# Substitutions in a nanobody against YncA

A tryptophan sits on a strand of the binding site on YncA, an L-amino acid N-acyltransferase from Alphaproteobacteria. The site also includes an acidic loop, strands bearing arginines, and helices with hydrophobic side chains. All structures and outcomes here are a model's predictions, and none has been verified by experiment.

Target sequence: MTPVTVETAEPDDAAGCAAIVNDWIDRTDWMPRIHTRAAVVDYYRRHVLPKRLAKVARRGTFGTVSGFLALEEEAGLITDLYCAQPGRGIGRRLLEAARTQADALRLWTFVANEGARRFYAREGFKEVRRTDGDNDERLPDVLLTWERAA

Starting nanobody: QVQLVETGGGLVQPGGSLRLSCTASGFPVGQYDMNWVRQAPGKGLEWLSLIIADSDRTSYADSVKGRFTISRDNAKNTLYLQMNSLQPDDTAVYFCARRRYSESSLDPNGFNHWGQGTQVTVSS

Predicted starting complex, target first:
């Protein structure tokens, strides 16, 4: 079994991170494709990896990126948490990397994303409030929060 | 419709103070992360301060920490920036901005709405 490691992202990881997001958009029937795959790659290369705290999960030495997390540290805001193959504990390991950086974390996720909502509930996140689609996708979403126990 | 309108800019001497206001309409200002950013002549956007949704937790860029104070009045749906000890390097157009990240947003800073800005000029 090839071990998975969680490491700080390198600039060259942008294509792998974007591939996970693009593949998730394309296979998720309720998720609209608003931007081209190339535009998403360019966004991660130019604006996510250089500017946010980013962690990647890789299988084995020099392995393909199998998951990643991006965090806006000042806001405690997880802007991305994606796994190529959910249900393998990679999401929890990425989330633990964010927890070393903050005592409180927040994120938005779509109401329709039931798998993500179950994952965050297991990880101790609580629902704060919802919108009816105050986002570019015009889809209902929910703000979730986690705080370290005092 | 979501709208943000900044006011309170002007000309001030070094060491002076200004208070900027940002009046929001179309959404409750207390339910979103609200930010102040600025753009100096010929420069990119510089993030300055954040007040977090549903709380009074705040954060500041090192360049303004101790001199600038962000605040919010939910009853007036208005965001403020109190700027003290102003220096010529603080000369810029100042914007308030609402932040939301989403999977399809390609905004470099995650800001999905902001105003027209208000000019602050610090000159002797």
């Amino acid at each position: 079994m090839t071990p998975v490691t969680v490491e700080t992202a390198e600039p060259d990881d942008a294509a792998g991170c974007a591939a996970i997001v693009n593949d998730w958009i394309d296979r998720t029937d309720w998720m609209p494709r608003i931007h081209t795959r190339a535009a998403v790659v360019d966004y991660y290369r130019r604006h996510v990896l250089p500017k946010r705290l980013a962690k990647v999960a890789r299988r084995g030495t020099f392995g393909t990126v199998s998951g990643f997390l991006a965090l806006e540290e000042e806001a405690g805001l997880i802007t991305d948490l994606y796994c190529a193959q959910p249900g393998r504990g990679i999401g929890r390991r990425l989330l633990e990397a964010a927890r070393t950086q903050a005592d409180a974390l927040r994120l938005w996720t779509f109401v329709a994303n039931e798998g993500a909502r179950r994952f965050y509930a297991r990880e101790g996140f609580k629902e704060v409030r919802r919108t009816d689609g105050d986002n570019d996708e015009r889809l209902p979403d929910v703000l979730l929060t986690w705080e370290r126990a005092a | 419709q979501v709208q943000l309108v900044e006011t309170g800019g002007g000309l001030v001497q070094p060491g002076g103070s200004l208070r900027l206001s940002c009046t929001a309409s179309g959404f409750p200002v207390g339910q979103y992360d609200m930010n102040w950013v600025r753009q100096a002549p010929g420069k990119g956007l510089e993030w300055l301060s954040l007040i977090i949704a549903d709380s009074d937790r705040t954060s500041y860029a090192d360049s303004v920490k101790g001199r600038f104070t962000i605040s919010r009045d939910n009853a007036k749906n208005t965001l403020y920036l109190q700027m003290n000890s102003l220096q010529p390097d603080d000369t810029a157009v100042y914007f308030c901005a609402r932040r939301r990240y989403s999977e399809s947003s390609l905004d470099p800073n995650g800001f999905n709405h902001w105003g027209q800005g208000t000019q602050v000029t610090v000159s002797s």

Numbering runs sequentially along each chain and follows no antibody scheme. Each step modifies the parent sequence, meaning the best design so far.

## Step 1: Q to E at position 31, D to F at 54, E to L at 103

Binder Q31, in CDR1, rests against target R129, with which D54 in CDR2 forms a salt bridge. E103, in CDR3, touches target F110.

The variant is a better predicted binder and becomes the parent sequence. E31 takes over the salt bridge, F54 covers target V128, R129 and L143, and L103 meets target V21, I25, M31 and Y44. Adding hydrophobic contact while keeping a charged partner for R129 probably helps, though no single substitution can be credited.

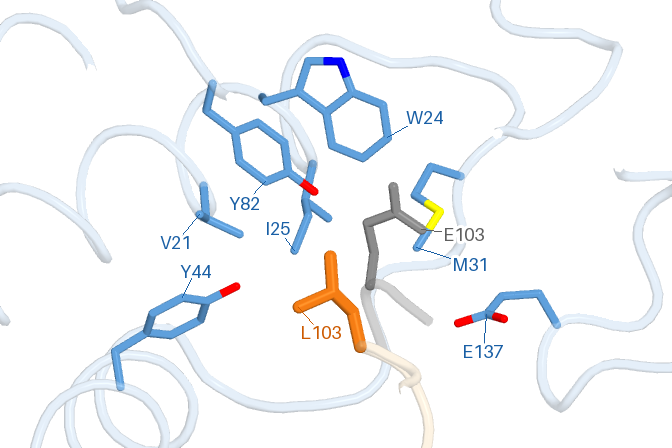
E to L at position 103, with the old side chain gray, the new one orange, and target residues including V21, I25, M31 and Y44 blue. The close-ups each come from a single predicted structure, whose polar contacts are dashed; some don't hold up in repeat predictions, and the text doesn't count them.

## Step 2: R to E at position 98, R to L at 100

In CDR3, R98 pairs with target D134, while R100 lies against the target's tryptophan W108 and pairs with D141.

This gives a far poorer predicted binder, which the model cannot place reliably. Removing two positive charges that face acidic residues is the likely cause.

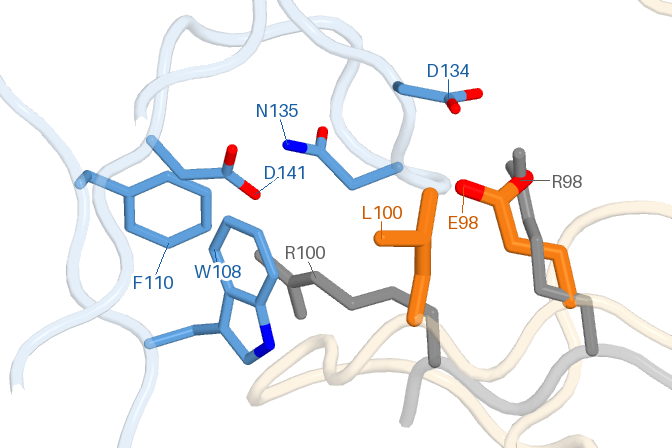
R to E at position 98 and R to L at 100, with target W108, D134 and D141.

## Step 3: I to V at position 52, S to T at 102, D to S at 107

I52, in CDR2, touches target A75 and R106. In CDR3, S102 hydrogen-bonds to target D136 and E137, and the D107 backbone to target Y43.

Together these make a far poorer predicted binder. V52 loses A75, S107 only grazes Y43, and T102 leaves the acidic loop for target F110 and D141. The lost loop bonds may matter, but the three effects cannot be separated.

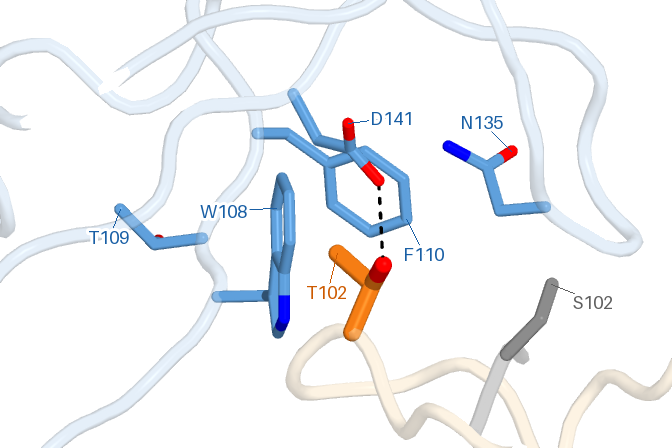
S to T at position 102, with the old binder overlaid on the new pose, near target W108, F110 and D141.

## Step 4: R to K at position 100

Binder R100 contacts target W108 and forms a salt bridge with D141.

Lysine yields a better predicted binder and is carried forward. It keeps both contacts and bonds to the target D134 backbone, although arginine also does so in the starting design. The smaller cation may fit more easily, but the contacts do not settle why it is favored.

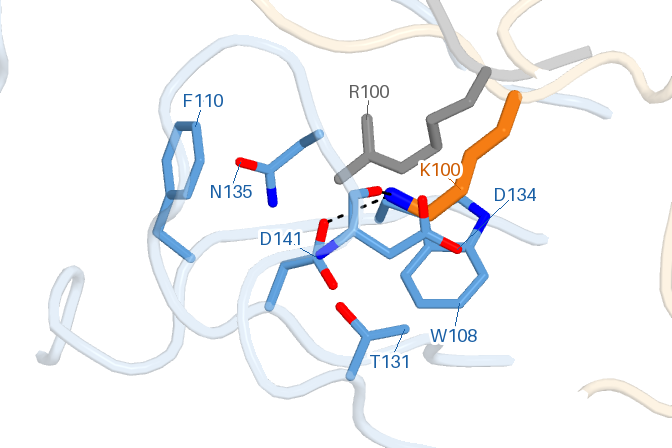
R to K at position 100, with target W108, D134 and D141.

## Step 5: E to H at position 31

Binder E31 lies against target R129 in a salt bridge.

With histidine, the design is a far poorer predicted binder. H31 still touches R129 and hydrogen-bonds to it, but a mostly neutral ring probably cannot replace the attraction of a carboxylate.

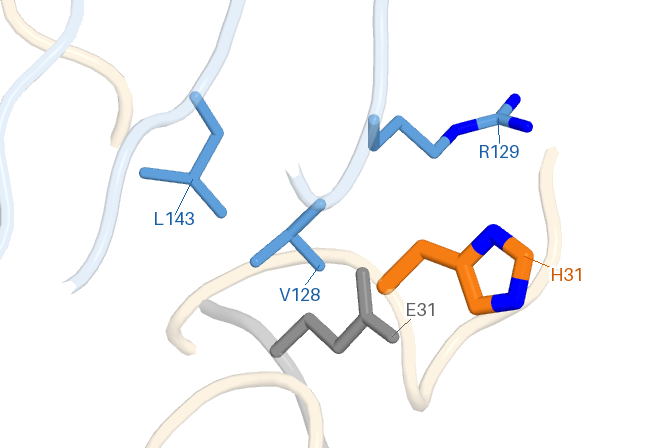
E to H at position 31, with target V128, R129 and L143.

## Step 6: E to H at position 31, D to S at 107

In the parent sequence, E31 pairs with target R129 and the D107 backbone bonds to target Y43.

The result is a poorer predicted binder. H31 again lacks the salt bridge, while S107 retains the backbone bond. The setback is smaller than with H31 alone, suggesting that serine offsets part of the cost.

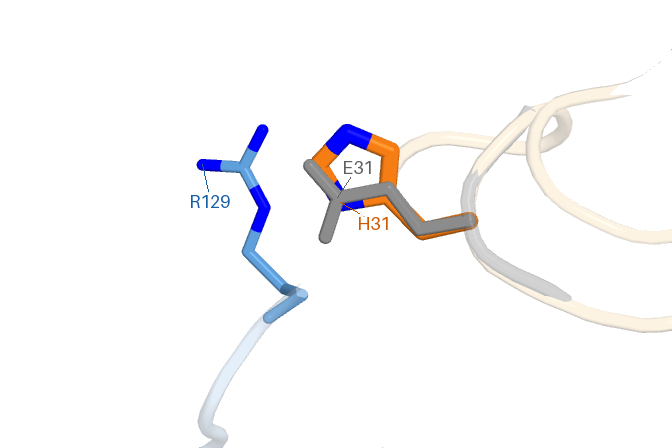
E to H at position 31, with the old binder overlaid on the new pose, beside target R129.

## Step 7: E to H at position 31, N to D at 109

Binder E31 is the charged partner of target R129, and N109 in CDR3 hydrogen-bonds to target K51.

This pair produces a far poorer predicted binder. H31 hydrogen-bonds to R129, and D109 finds no lasting contact, despite a charge that could complement K51. The histidine alone could account for the decline.

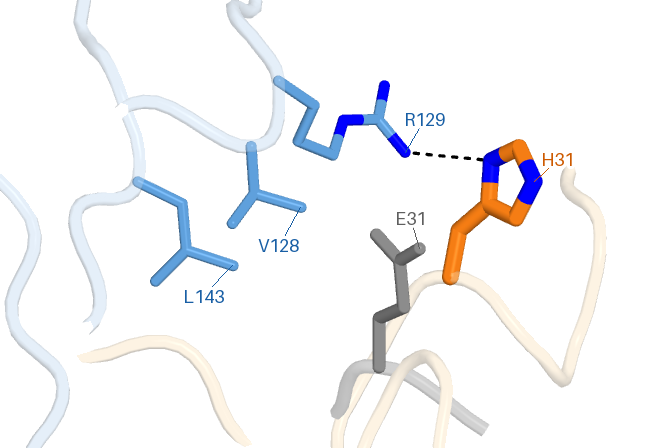
E to H at position 31, near target V128, R129 and L143.

## Step 8: A to E at position 53, N to D at 109

A53, in CDR2, only brushes target R106, while N109 bonds to target K51.

The variant is a poorer predicted binder. E53 forms salt bridges with target R106 and R129, but binder E31 loses its own, and D109 lets go of K51. The two glutamates may compete for R129, so a new salt bridge need not be a net gain.

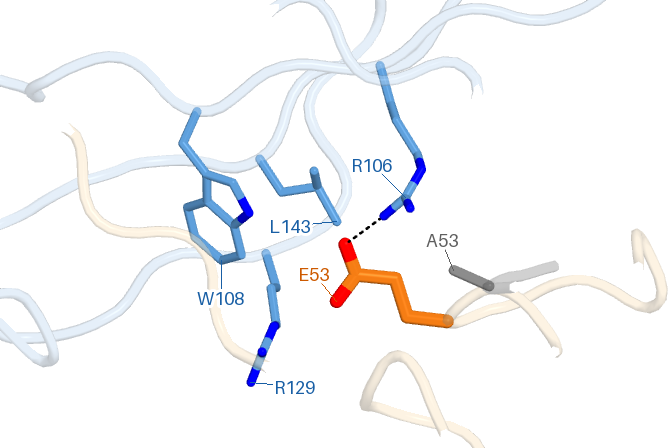
A to E at position 53, with target R106, R129 and L143.

## Step 9: P to D at position 28, K to R at 100

P28, in CDR1, leans on target R129. Binder K100 engages target W108, D134 and D141.

A poorer predicted binder results. D28 has no stable partner, while R100 reproduces the lysine's contacts. Undoing step 4 probably contributes, leaving the effect of D28 uncertain.

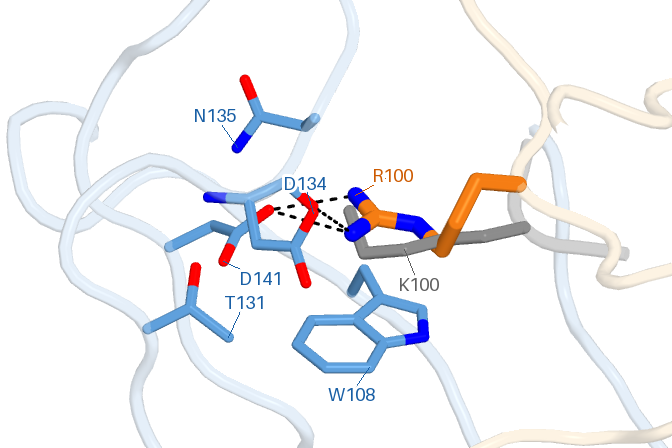
K to R at position 100, with target W108, D134 and D141.

## Step 10: R to D at position 57, K to W at 100

R57, in CDR2, bonds to the backbone of target E74. Binder K100 lies on target W108 and pairs with D141.

This design is a far poorer predicted binder. D57 disengages, and W100 settles against target D134, N135 and D136, giving up W108 and the salt bridge. As in step 2, losing positive charge near target acids is a plausible reason.

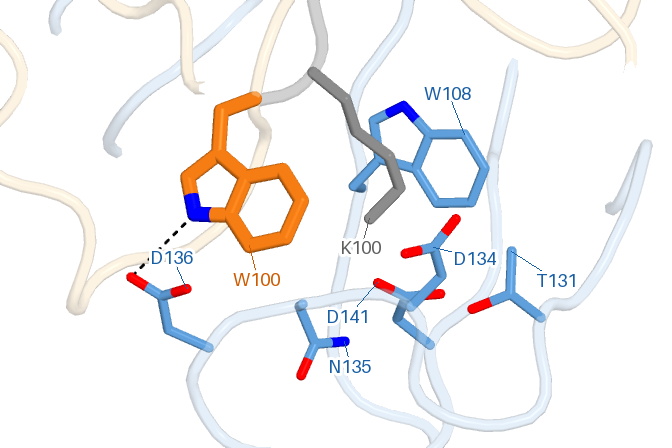
K to W at position 100, with target W108, D134, N135, D136 and D141.

## Step 11: D to S at position 107, N to D at 112

Binder D107 bonds through its backbone to target Y43, and N112, late in CDR3, hardly reaches target D134.

The combination is a better predicted binder and becomes the parent sequence. S107 keeps the backbone bond, while D112 sits near the like-charged D134, which would normally be unfavorable. Elsewhere, binder Y32 gains a bond to D134 and framework W47 meets target E74, but other contacts lapse. The contacts do not clearly explain the gain, though step 6 suggests that S107 contributes.

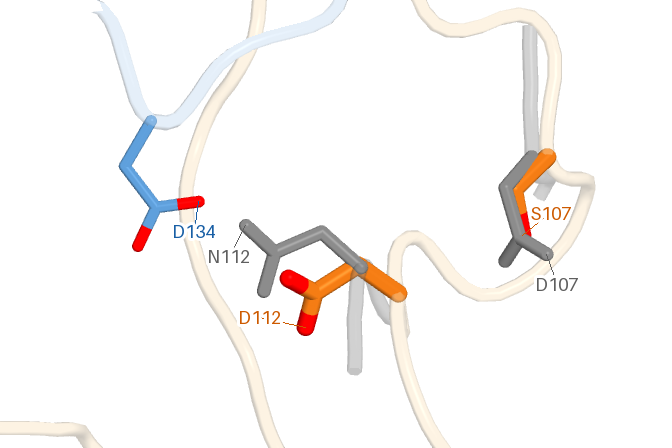
D to S at position 107 and N to D at 112, with target D134.

## Step 12: S to I at position 102

Binder S102 nestles against target N135 and D136, hydrogen-bonding to the D136 backbone and to E137.

Isoleucine makes a far poorer predicted binder. It contacts target W108, T109, F110 and D141 in place of the acidic loop. Threonine moves similarly in step 3 despite having a hydroxyl, so the position probably needs a side chain that is small and unbranched as well as polar.

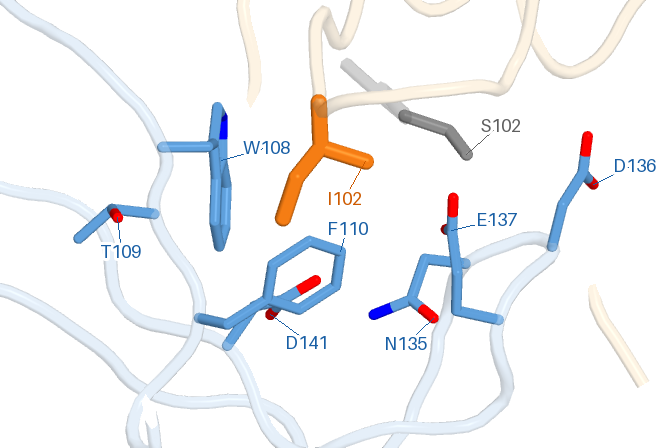
S to I at position 102, with target W108, F110, D136 and E137.

## Step 13: E to D at position 31, F to D at 54, L to I at 106

Binder E31 pairs with target R129, and F54 covers target V128, R129 and L143. L106, in CDR3, touches target H35, A39 and Y43.

The outcome is a far poorer predicted binder. The salt bridge passes from position 31 to D54, the V128 and L143 contacts disappear, and I106 misses A39. This partly reverses step 1, and reduced hydrophobic contact is a likely cost.

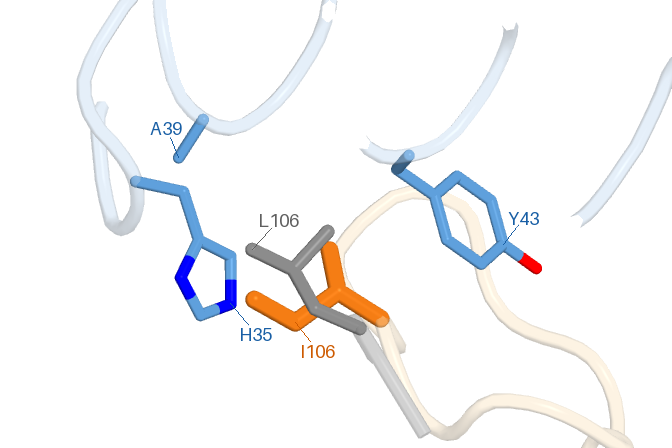
L to I at position 106, with target H35, A39 and Y43.

## Step 14: Y to T at position 101, S to H at 104

In CDR3, Y101 touches target T79 and W108 and bonds to the T79 backbone. S104 hydrogen-bonds to target H35 and E137 through its backbone, and to E137 through its hydroxyl.

These substitutions give a far poorer predicted binder, and the pose shifts. T101 keeps only W108, H104 moves to target Y82 and F110, and binder K100 loses W108. Either substitution could be unseating CDR3.

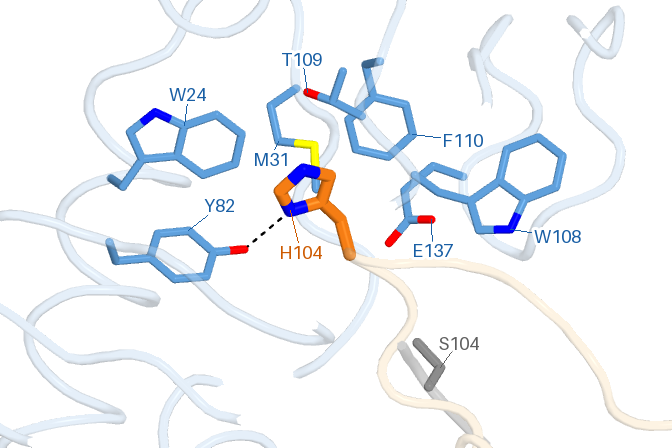
S to H at position 104, with the old binder overlaid on the new pose, near target Y82, F110 and E137.

## Step 15: E to H at position 31, I to V at 52, S to F at 104

Binder E31 pairs with target R129, I52 touches target A75 and R106, and S104 bonds to target H35 and E137.

The variant is a far poorer predicted binder. H31 scarcely meets R129, and V52 loses A75. F104 reaches target V21, I25, V40, Y43 and Y44 but forfeits the serine's hydrogen bonds. The new packing apparently fails to cover these losses, although H31 is costly even alone.

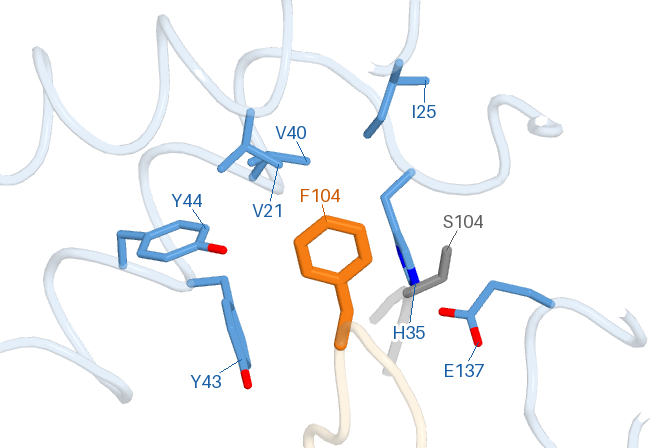
S to F at position 104, with target V21, I25, H35, V40, Y43 and Y44.

## The resulting design

The best design comes from step 11 and is a far better predicted binder than the start, with a confidently modelled interface. It carries E31, F54, K100, L103, S107 and D112.

Final sequence: QVQLVETGGGLVQPGGSLRLSCTASGFPVGEYDMNWVRQAPGKGLEWLSLIIAFSDRTSYADSVKGRFTISRDNAKNTLYLQMNSLQPDDTAVYFCARRKYSLSSLSPNGFDHWGQGTQVTVSS

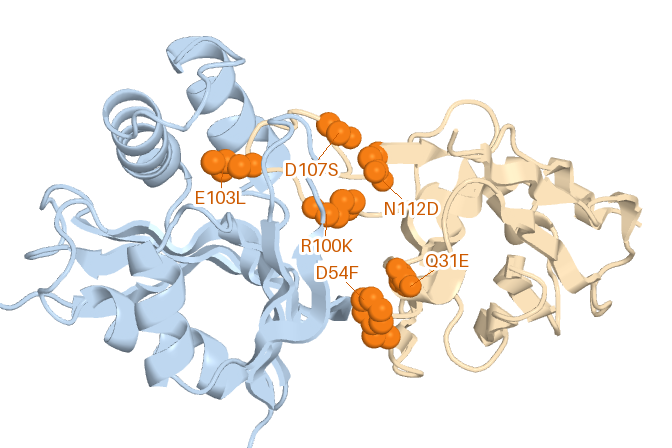
The final complex, with the target pale blue, the binder pale orange, and side chains that differ from the start as orange spheres.

## What YncA wants from a binder

The predictions favor matching charges locally. Acidic binder residues E31 and D33 meet target R129 and R106, while basic R98, R99 and K100 meet target D134, E72 and D141. At position 100, beside target W108, lysine is preferred to arginine.

The favored designs surround these pairs with hydrophobic side chains: I52 on target A75, F54 on V128 and L143, Y101 on T79 and W108, and L106 on A39 and Y43. Binder L103 ends up against target W24, M31 and F110. Small serines at positions 102 and 104 hydrogen-bond to the target's acidic loop.

The evidence is clearest at positions 31, 100 and 102, each of which is changed alone. The predictions argue against histidine at 31 and branched side chains at 102. Less directly, they also disfavor rings at 104 and the loss of positive charge at 98 and 100.